# Designing a minibinder against a Flavobacteriaceae DUF4286 family protein

The site on this DUF4286 family protein mixes aromatic and aliphatic side chains with charged ones, spread over strands, helices and a long loop. A binder has to cover the nonpolar surface while accommodating the charges beside it. All structures and binding outcomes here are computed rather than measured.

Target sequence, possibly a single domain: MQKFGYSFPIDPEKVEDWLNFVKEIKHNRSEEFSQMHARIGVYKESWYLQQRNNTYEVVVYTEAESENFMLNFKNDHSDFSNWFRAQVAKFQTIDLDTEIEMPQLVLDWNS

Starting binder, a 65-residue design with three helices: SPPISKAQLHFLVFYVGIALGFDPSPEELAEIDAVMERVEREGMTARQARRAFRRLVRRIRRRRQ

Predicted complex (target, then binder):
Amino acid sequence: MQKFGYSFPIDPEKVEDWLNFVKEIKHNRSEEFSQMHARIGVYKESWYLQQRNNTYEVVVYTEAESENFMLNFKNDHSDFSNWFRAQVAKFQTIDLDTEIEMPQLVLDWNS
Amino acid sequence: SPPISKAQLHFLVFYVGIALGFDPSPEELAEIDAVMERVEREGMTARQARRAFRRLVRRIRRRRQ
Repeated sequence: MQKFGYSFPIDPEKVEDWLNFVKEIKHNRSEEFSQMHARIGVYKESWYLQQRNNTYEVVVYTEAESENFMLNFKNDHSDFSNWFRAQVAKFQTIDLDTEIEMPQLVLDWNS
Repeated sequence: SPPISKAQLHFLVFYVGIALGFDPSPEELAEIDAVMERVEREGMTARQARRAFRRLVRRIRRRRQ
């Protein structure tokens, strides 16, 4: 089991739509969401919405079998996963022209 | 500069998938896999890998329009 943290910016004008997307998952598509995570090897995941002045980022904490969950997600062709990717694409403002690196785990404390 | 790590390569591919946002065609998925294979085969650095995928994303976007 491995722990991952990452984030991506979302369009400030679409934050309400992002939250409605989250509600759709929680209320109507939660079983499909669980099945997708099981297929890609993710055990736990939390999403946080971080506001800084006029910017918004979704911060994600994921516990998975390995980093392969990212490739497995790309290769998952279920109707749910296709919908999910299309939704995230509407909201994200990732700039591929900047240097983007996976956050480094620097402290892993457990009680 | 060292070759891109497996975890960072998977993260980069993950971001590329999100950025493309559309249900990628089988051909587009094969193009992504081909760039991944080339990155690994050539021992590309993280900077080189980002450039390769940026070029791929630009090419796909132009083709879609």

Each variant is made from, and compared with, the best design so far, called the reference. Mutations always belong to the binder.

## 1. F14L

In this model, F14L appears to improve binding, and it becomes the reference. The helix 1 leucine keeps the ring's contacts with target M70 and F73 but trades target Y6 for F8, which binder F11 and Y15 now also reach. The smaller side chain may let the helix settle better.

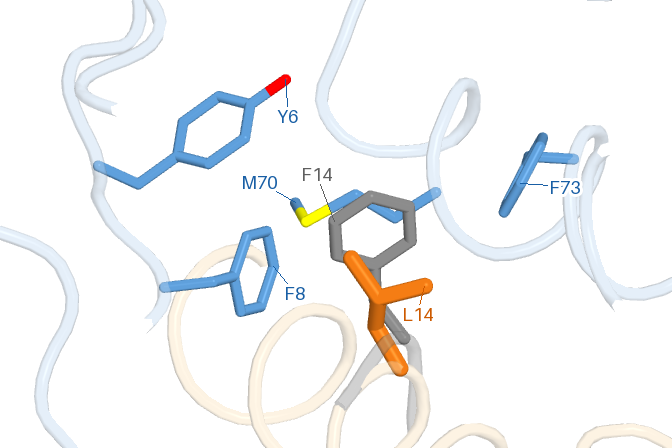
F14L with target Y6, F8, M70 and F73, showing the old side chain in gray, the new in orange and target residues in blue. Each close-up shows one of several predicted models, with close polar atoms joined by dashes; the discussion ignores those that don't recur across predictions.

## 2. L29N, R50Y, A52E

With L29N, R50Y and A52E, predicted binding is better, and all three are carried forward. In helix 2, N29 hydrogen-bonds to target K74, which leucine only grazed. In helix 3, Y50 gives up arginine's salt bridge to target E99 but hydrogen-bonds to the backbone of target L96 and T98. Position 52 has no stable contact either way. The new hydrogen bonds may help, though no mutation is tested alone.

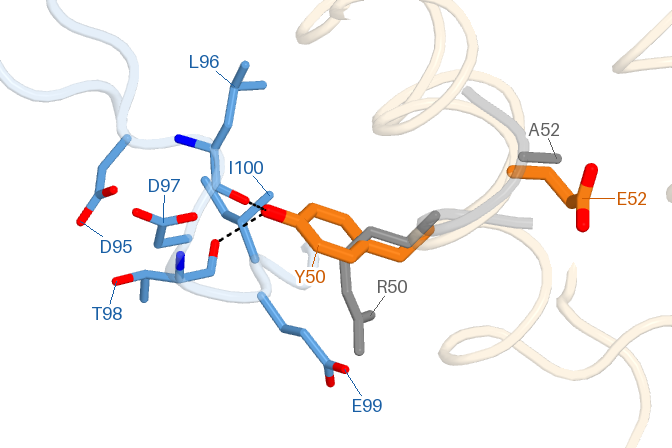
R50Y and A52E with the target stretch from D95 to I100.

## 3. Q8E

All told, the Q8E variant is predicted to bind more weakly. The helix 1 glutamine rests against target E101 and M102 and hydrogen-bonds to the M102 backbone, whereas glutamate only brushes M102. It lacks the amide's hydrogen-bond donor and is probably unwelcome near acidic E101.

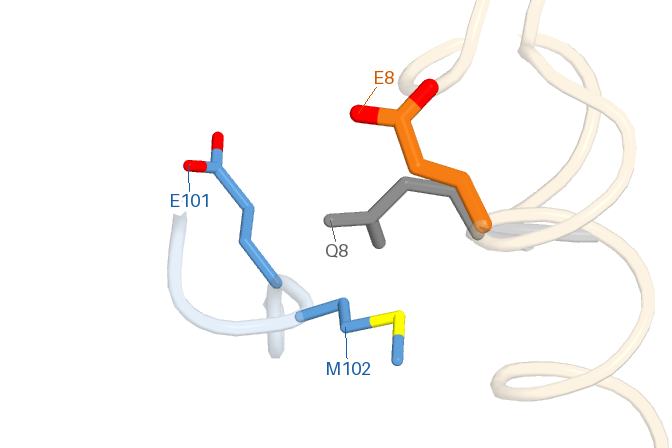
Q8E with target E101 and M102.

## 4. R58K

R58K appears to leave modelled binding about the same, so the reference keeps arginine. Lysine preserves the salt bridge from helix 3 to target D97, and binder R54 forms one too. Either positive side chain seems adequate.

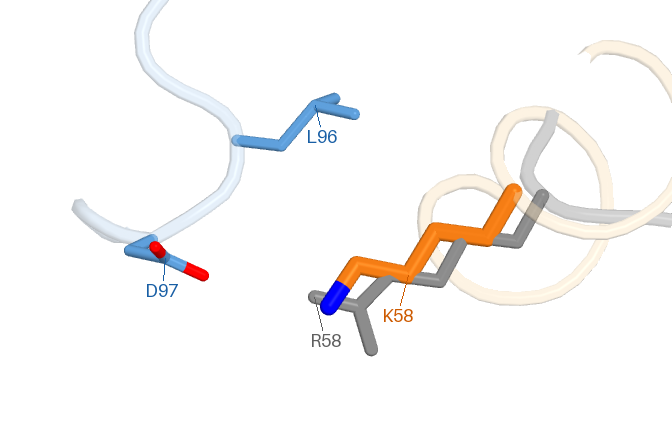
R58K with target L96 and D97.

## 5. F22D, N29W, A46Q

The variant with F22D, N29W and A46Q is expected to bind far worse. Binder F22, in the loop after helix 1, lies against target F73, R85 and V88; aspartate loses these and just skims target A86. W29 touches target K74 without the hydrogen bond, while Q46 gains one to target E101. Losing the ring is a plausible cause, but is not isolated.

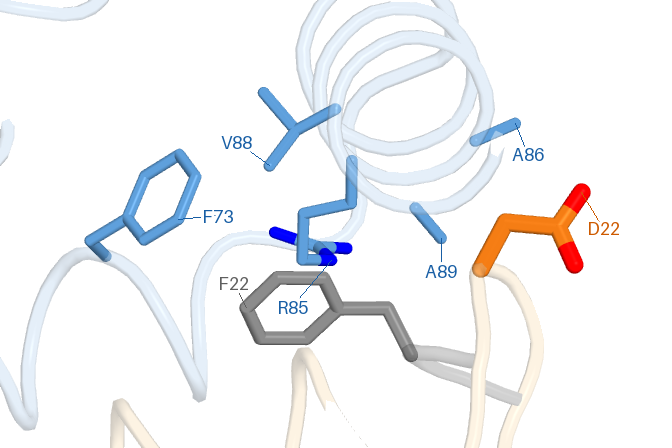
F22D with target F73, R85, A86, V88 and A89.

## 6. P24E

All told, P24E is predicted to bind more strongly, and it joins the reference. The loop proline has no lasting target contact, but glutamate forms a salt bridge with target K74, which binder F22 now touches too. Pairing that charge likely contributes to the gain.

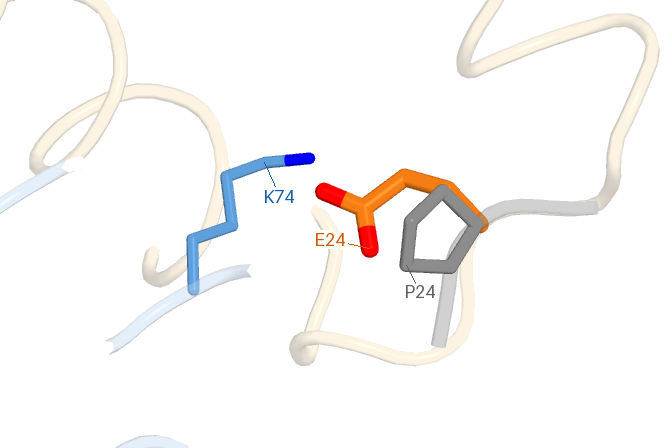
P24E with target K74.

## 7. F11V, F22H, A46I

In this model, F11V, F22H and A46I together leave binding far worse. Binder F11 in helix 1 spans target Y6, F8, M70 and I100 through M102; valine retains only the methionines. H22 gains a hydrogen bond to target Q92 but loses target F73 and K74, and I46 stays peripheral. Shrinking the nonpolar interface in two places may explain the drop.

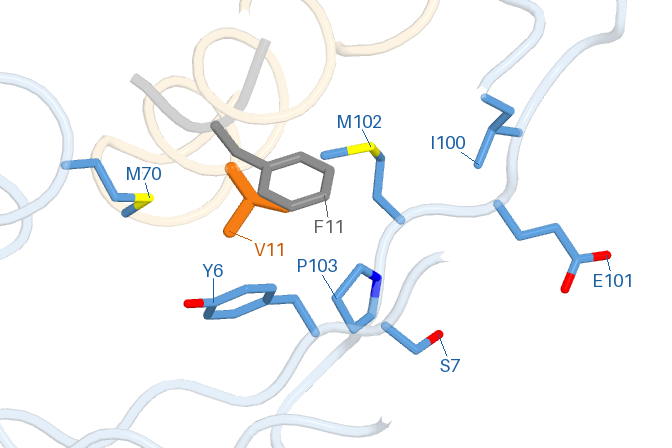
F11V with target Y6, S7, M70 and I100 through P103.

## 8. I18V, E24W, M36I

For I18V, E24W and M36I, the prediction is much weaker binding. Shortening helix 1 residue I18 trades target V88 for Q92, and binder F22 loses V88 as well. W24 lies against target K74 but cannot pair with its charge. Position 36 remains marginal to target L71. Both the looser packing and the missing salt bridge could contribute.

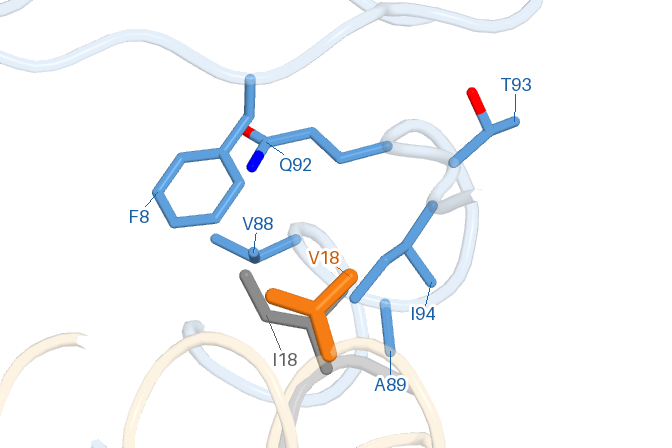
I18V with target F8, V88, A89, Q92 and I94.

## 9. F22W

All told, F22W makes little difference to computed binding and is not retained. Tryptophan keeps target F73, K74 and R85, exchanges V88 for A89, and hydrogen-bonds to Q92. Binder E24 loses its salt bridge, so gains and losses may cancel.

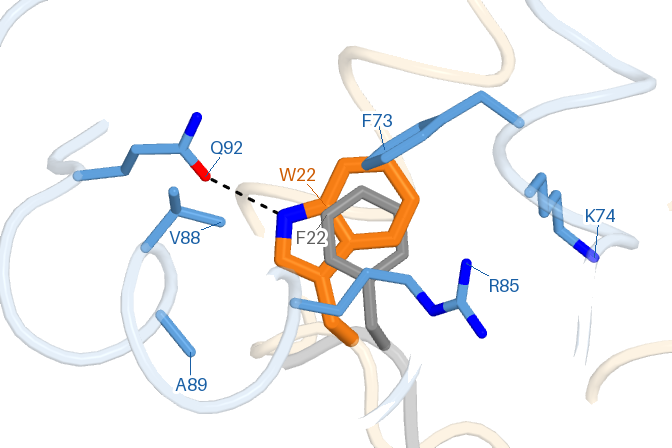
F22W with target F73, K74, R85, V88, A89 and Q92.

## 10. E24Y, Y50R, R58W

E24Y, Y50R and R58W appear to worsen binding in the model. Y24 reduces the salt bridge with target K74 to simple contact, R50 loses the backbone hydrogen bonds to target L96 and T98, and W58 leaves target D97. Binder R54 pairs with D97 instead, apparently without making up the combined loss.

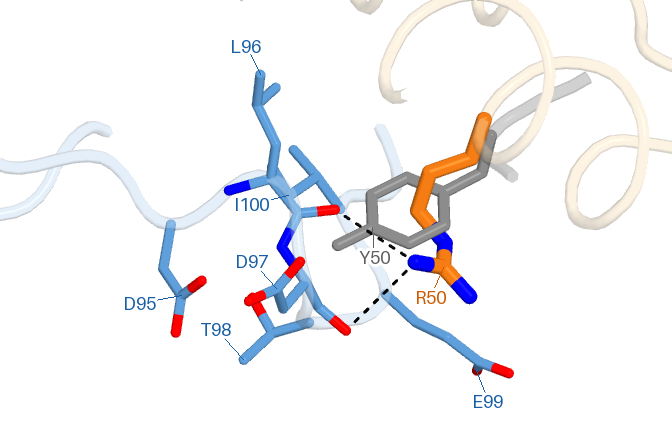
Y50R with the target stretch from D95 to I100.

## 11. F11V

On its own, F11V gives worse predicted binding. Valine touches target Y6, M70 and P103 but loses F8 and I100 through M102. Binder H10 also loses its hydrogen bond to the target E67 backbone, as in variant 7. The large ring seems both to fill this space and to position helix 1.

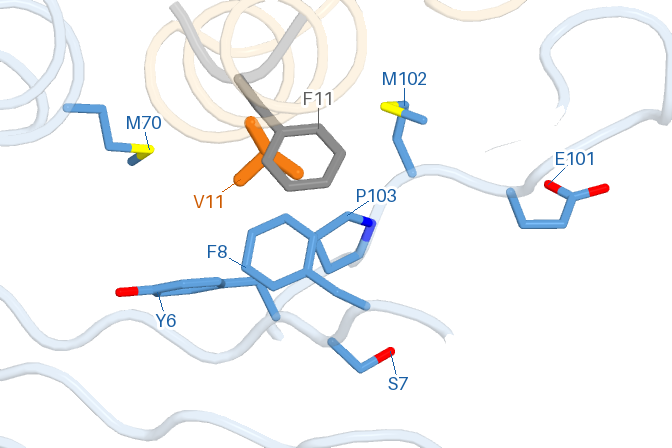
F11V with target Y6, S7, F8, M70 and E101 through P103.

## 12. L14E

All told, the L14E variant is expected to bind far more weakly. Glutamate has the same neighbors as leucine, target F8, M70 and F73, but none can pair with its charge. The likely cost is removing water from a carboxylate in a nonpolar pocket.

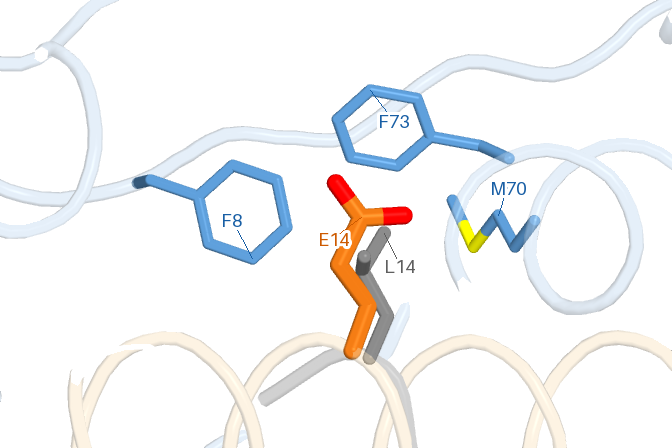
L14E with target F8, M70 and F73.

## 13. F11V, Y15F, I18R

In this model, F11V, Y15F and I18R leave binding far worse. The binder cannot be placed reliably, so its new contacts are unknown. Chemically, the variant shrinks F11, removes the Y15 hydroxyl that probably bonds to the target D95 backbone, and puts a charge where I18 meets target F8, V88 and I94.

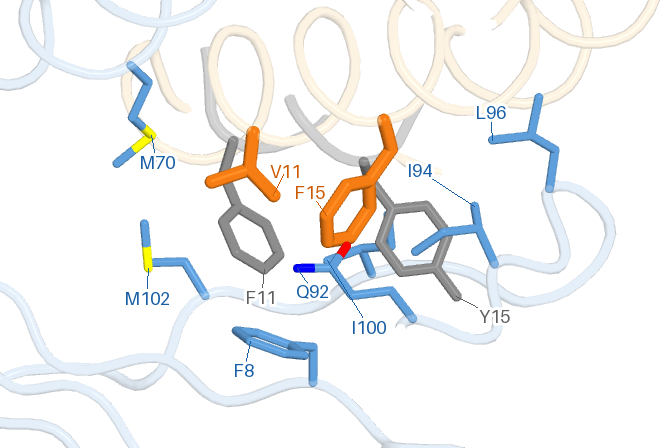
F11V and Y15F with target F8, M70, Q92, I94, L96, I100 and M102.

## 14. V57M

With V57M, predicted binding is about the same, and the reference is unchanged. Both side chains reach from helix 3 to target L96, and the longer methionine finds no further partner.

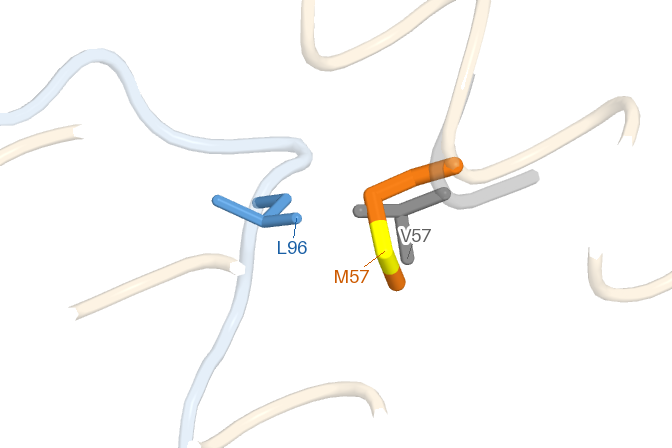
V57M with target L96.

## 15. I18T, F22Y, R47E

Overall, the I18T, F22Y and R47E variant is modelled as a weaker binder. The more polar T18 loses target F8 and V88, and Y22 loses target F73 and V88. In helix 3, E47 replaces a salt bridge to target E99 with a close approach of like charges. Any of these could account for the decline.

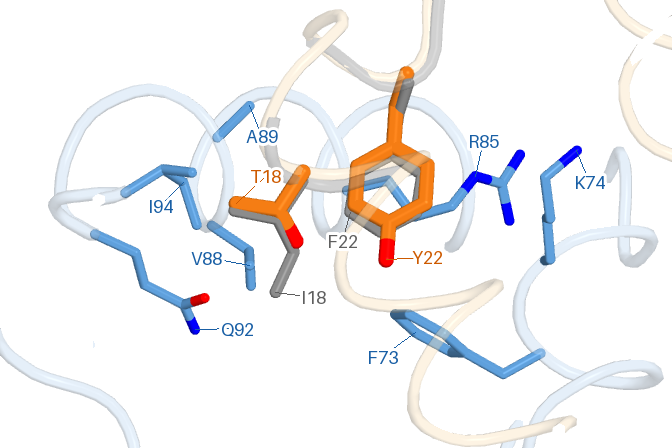
F22Y and I18T with target F73, K74, R85, V88, A89, Q92 and I94.

## 16. I32M

I32M appears to leave predicted binding essentially unchanged and is not kept. Methionine in helix 2 meets target K74 more fully than isoleucine does, but this may add little where binder E24 and N29 already engage the lysine.

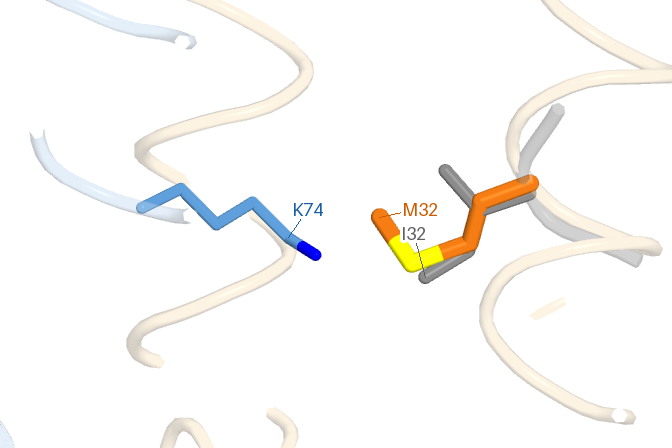
I32M with target K74.

## 17. F11L, L14F, A19M

The variant with F11L, L14F and A19M is computed to bind far worse. L11 loses target I100 and E101, F14 lacks leucine's contact with target M70, and binder F22 slips off target F73 and K74. M19 adds contact with target L96. Swapping the ring and the leucine seems not to preserve the fit, though the effects are not separated.

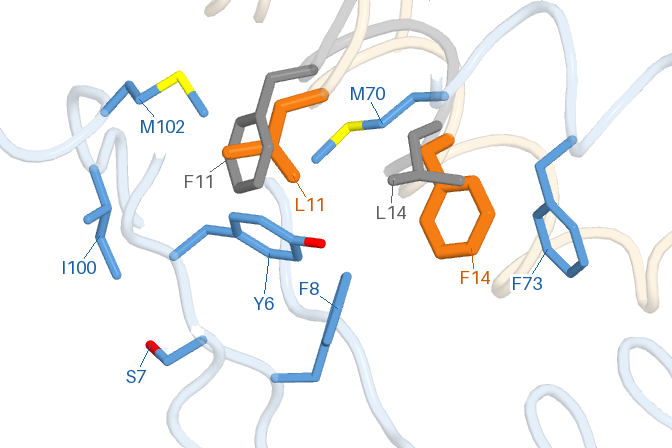
F11L and L14F with target Y6, S7, F8, M70, F73, I100 and M102.

## 18. K6I, F11L, L14Y

All told, K6I, F11L and L14Y are predicted to weaken binding. Binder I6 touches target E67, as lysine does. L11 again loses target I100 and E101, while Y14 gives up target M70 and hydrogen-bonds to Q92. That bond might soften the loss relative to variant 17, but other mutations differ too.

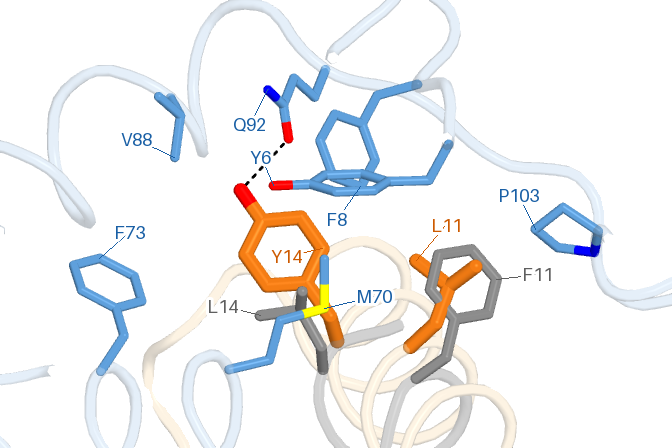
F11L and L14Y with target Y6, F8, M70, F73, V88, Q92 and P103.

## The final design and what the target wants

The best design is variant 6, carrying F14L, P24E, L29N, R50Y and A52E. It is predicted to bind far better than the start, with a confidently modelled interface.

Final sequence: SPPISKAQLHFLVLYVGIALGFDESPEENAEIDAVMERVEREGMTARQAYREFRRLVRRIRRRRQ

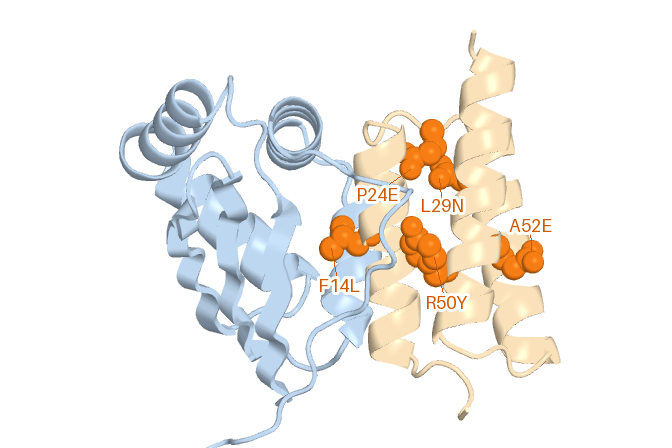
The final complex, with the target in pale blue, the binder in pale orange and side chains that differ from the start as orange spheres.

The predictions favor a nonpolar face on binder helix 1: phenylalanine at 11 spanning target Y6, F8, M70 and I100 through M102, and leucine at 14 against target F8, M70 and F73. They also support I18 near target V88 and I94, though it is changed only alongside other positions. Binder position 22 suits phenylalanine or tryptophan against target F73 and R85.

Around this core, the predictions favor matched polar partners: binder Q8 for the target M102 backbone, E24 for target K74, and arginine or lysine at 58 for target D97. Binder Y15, N29, R47 and Y50 supply further polar contacts whose individual value is untested. Methionine at 32 or 57 brings no predicted benefit.

The clearest things to avoid, by these predictions, are a small side chain at binder position 11, a buried charge at 14, and an acid facing the target's acidic loop, as at position 8.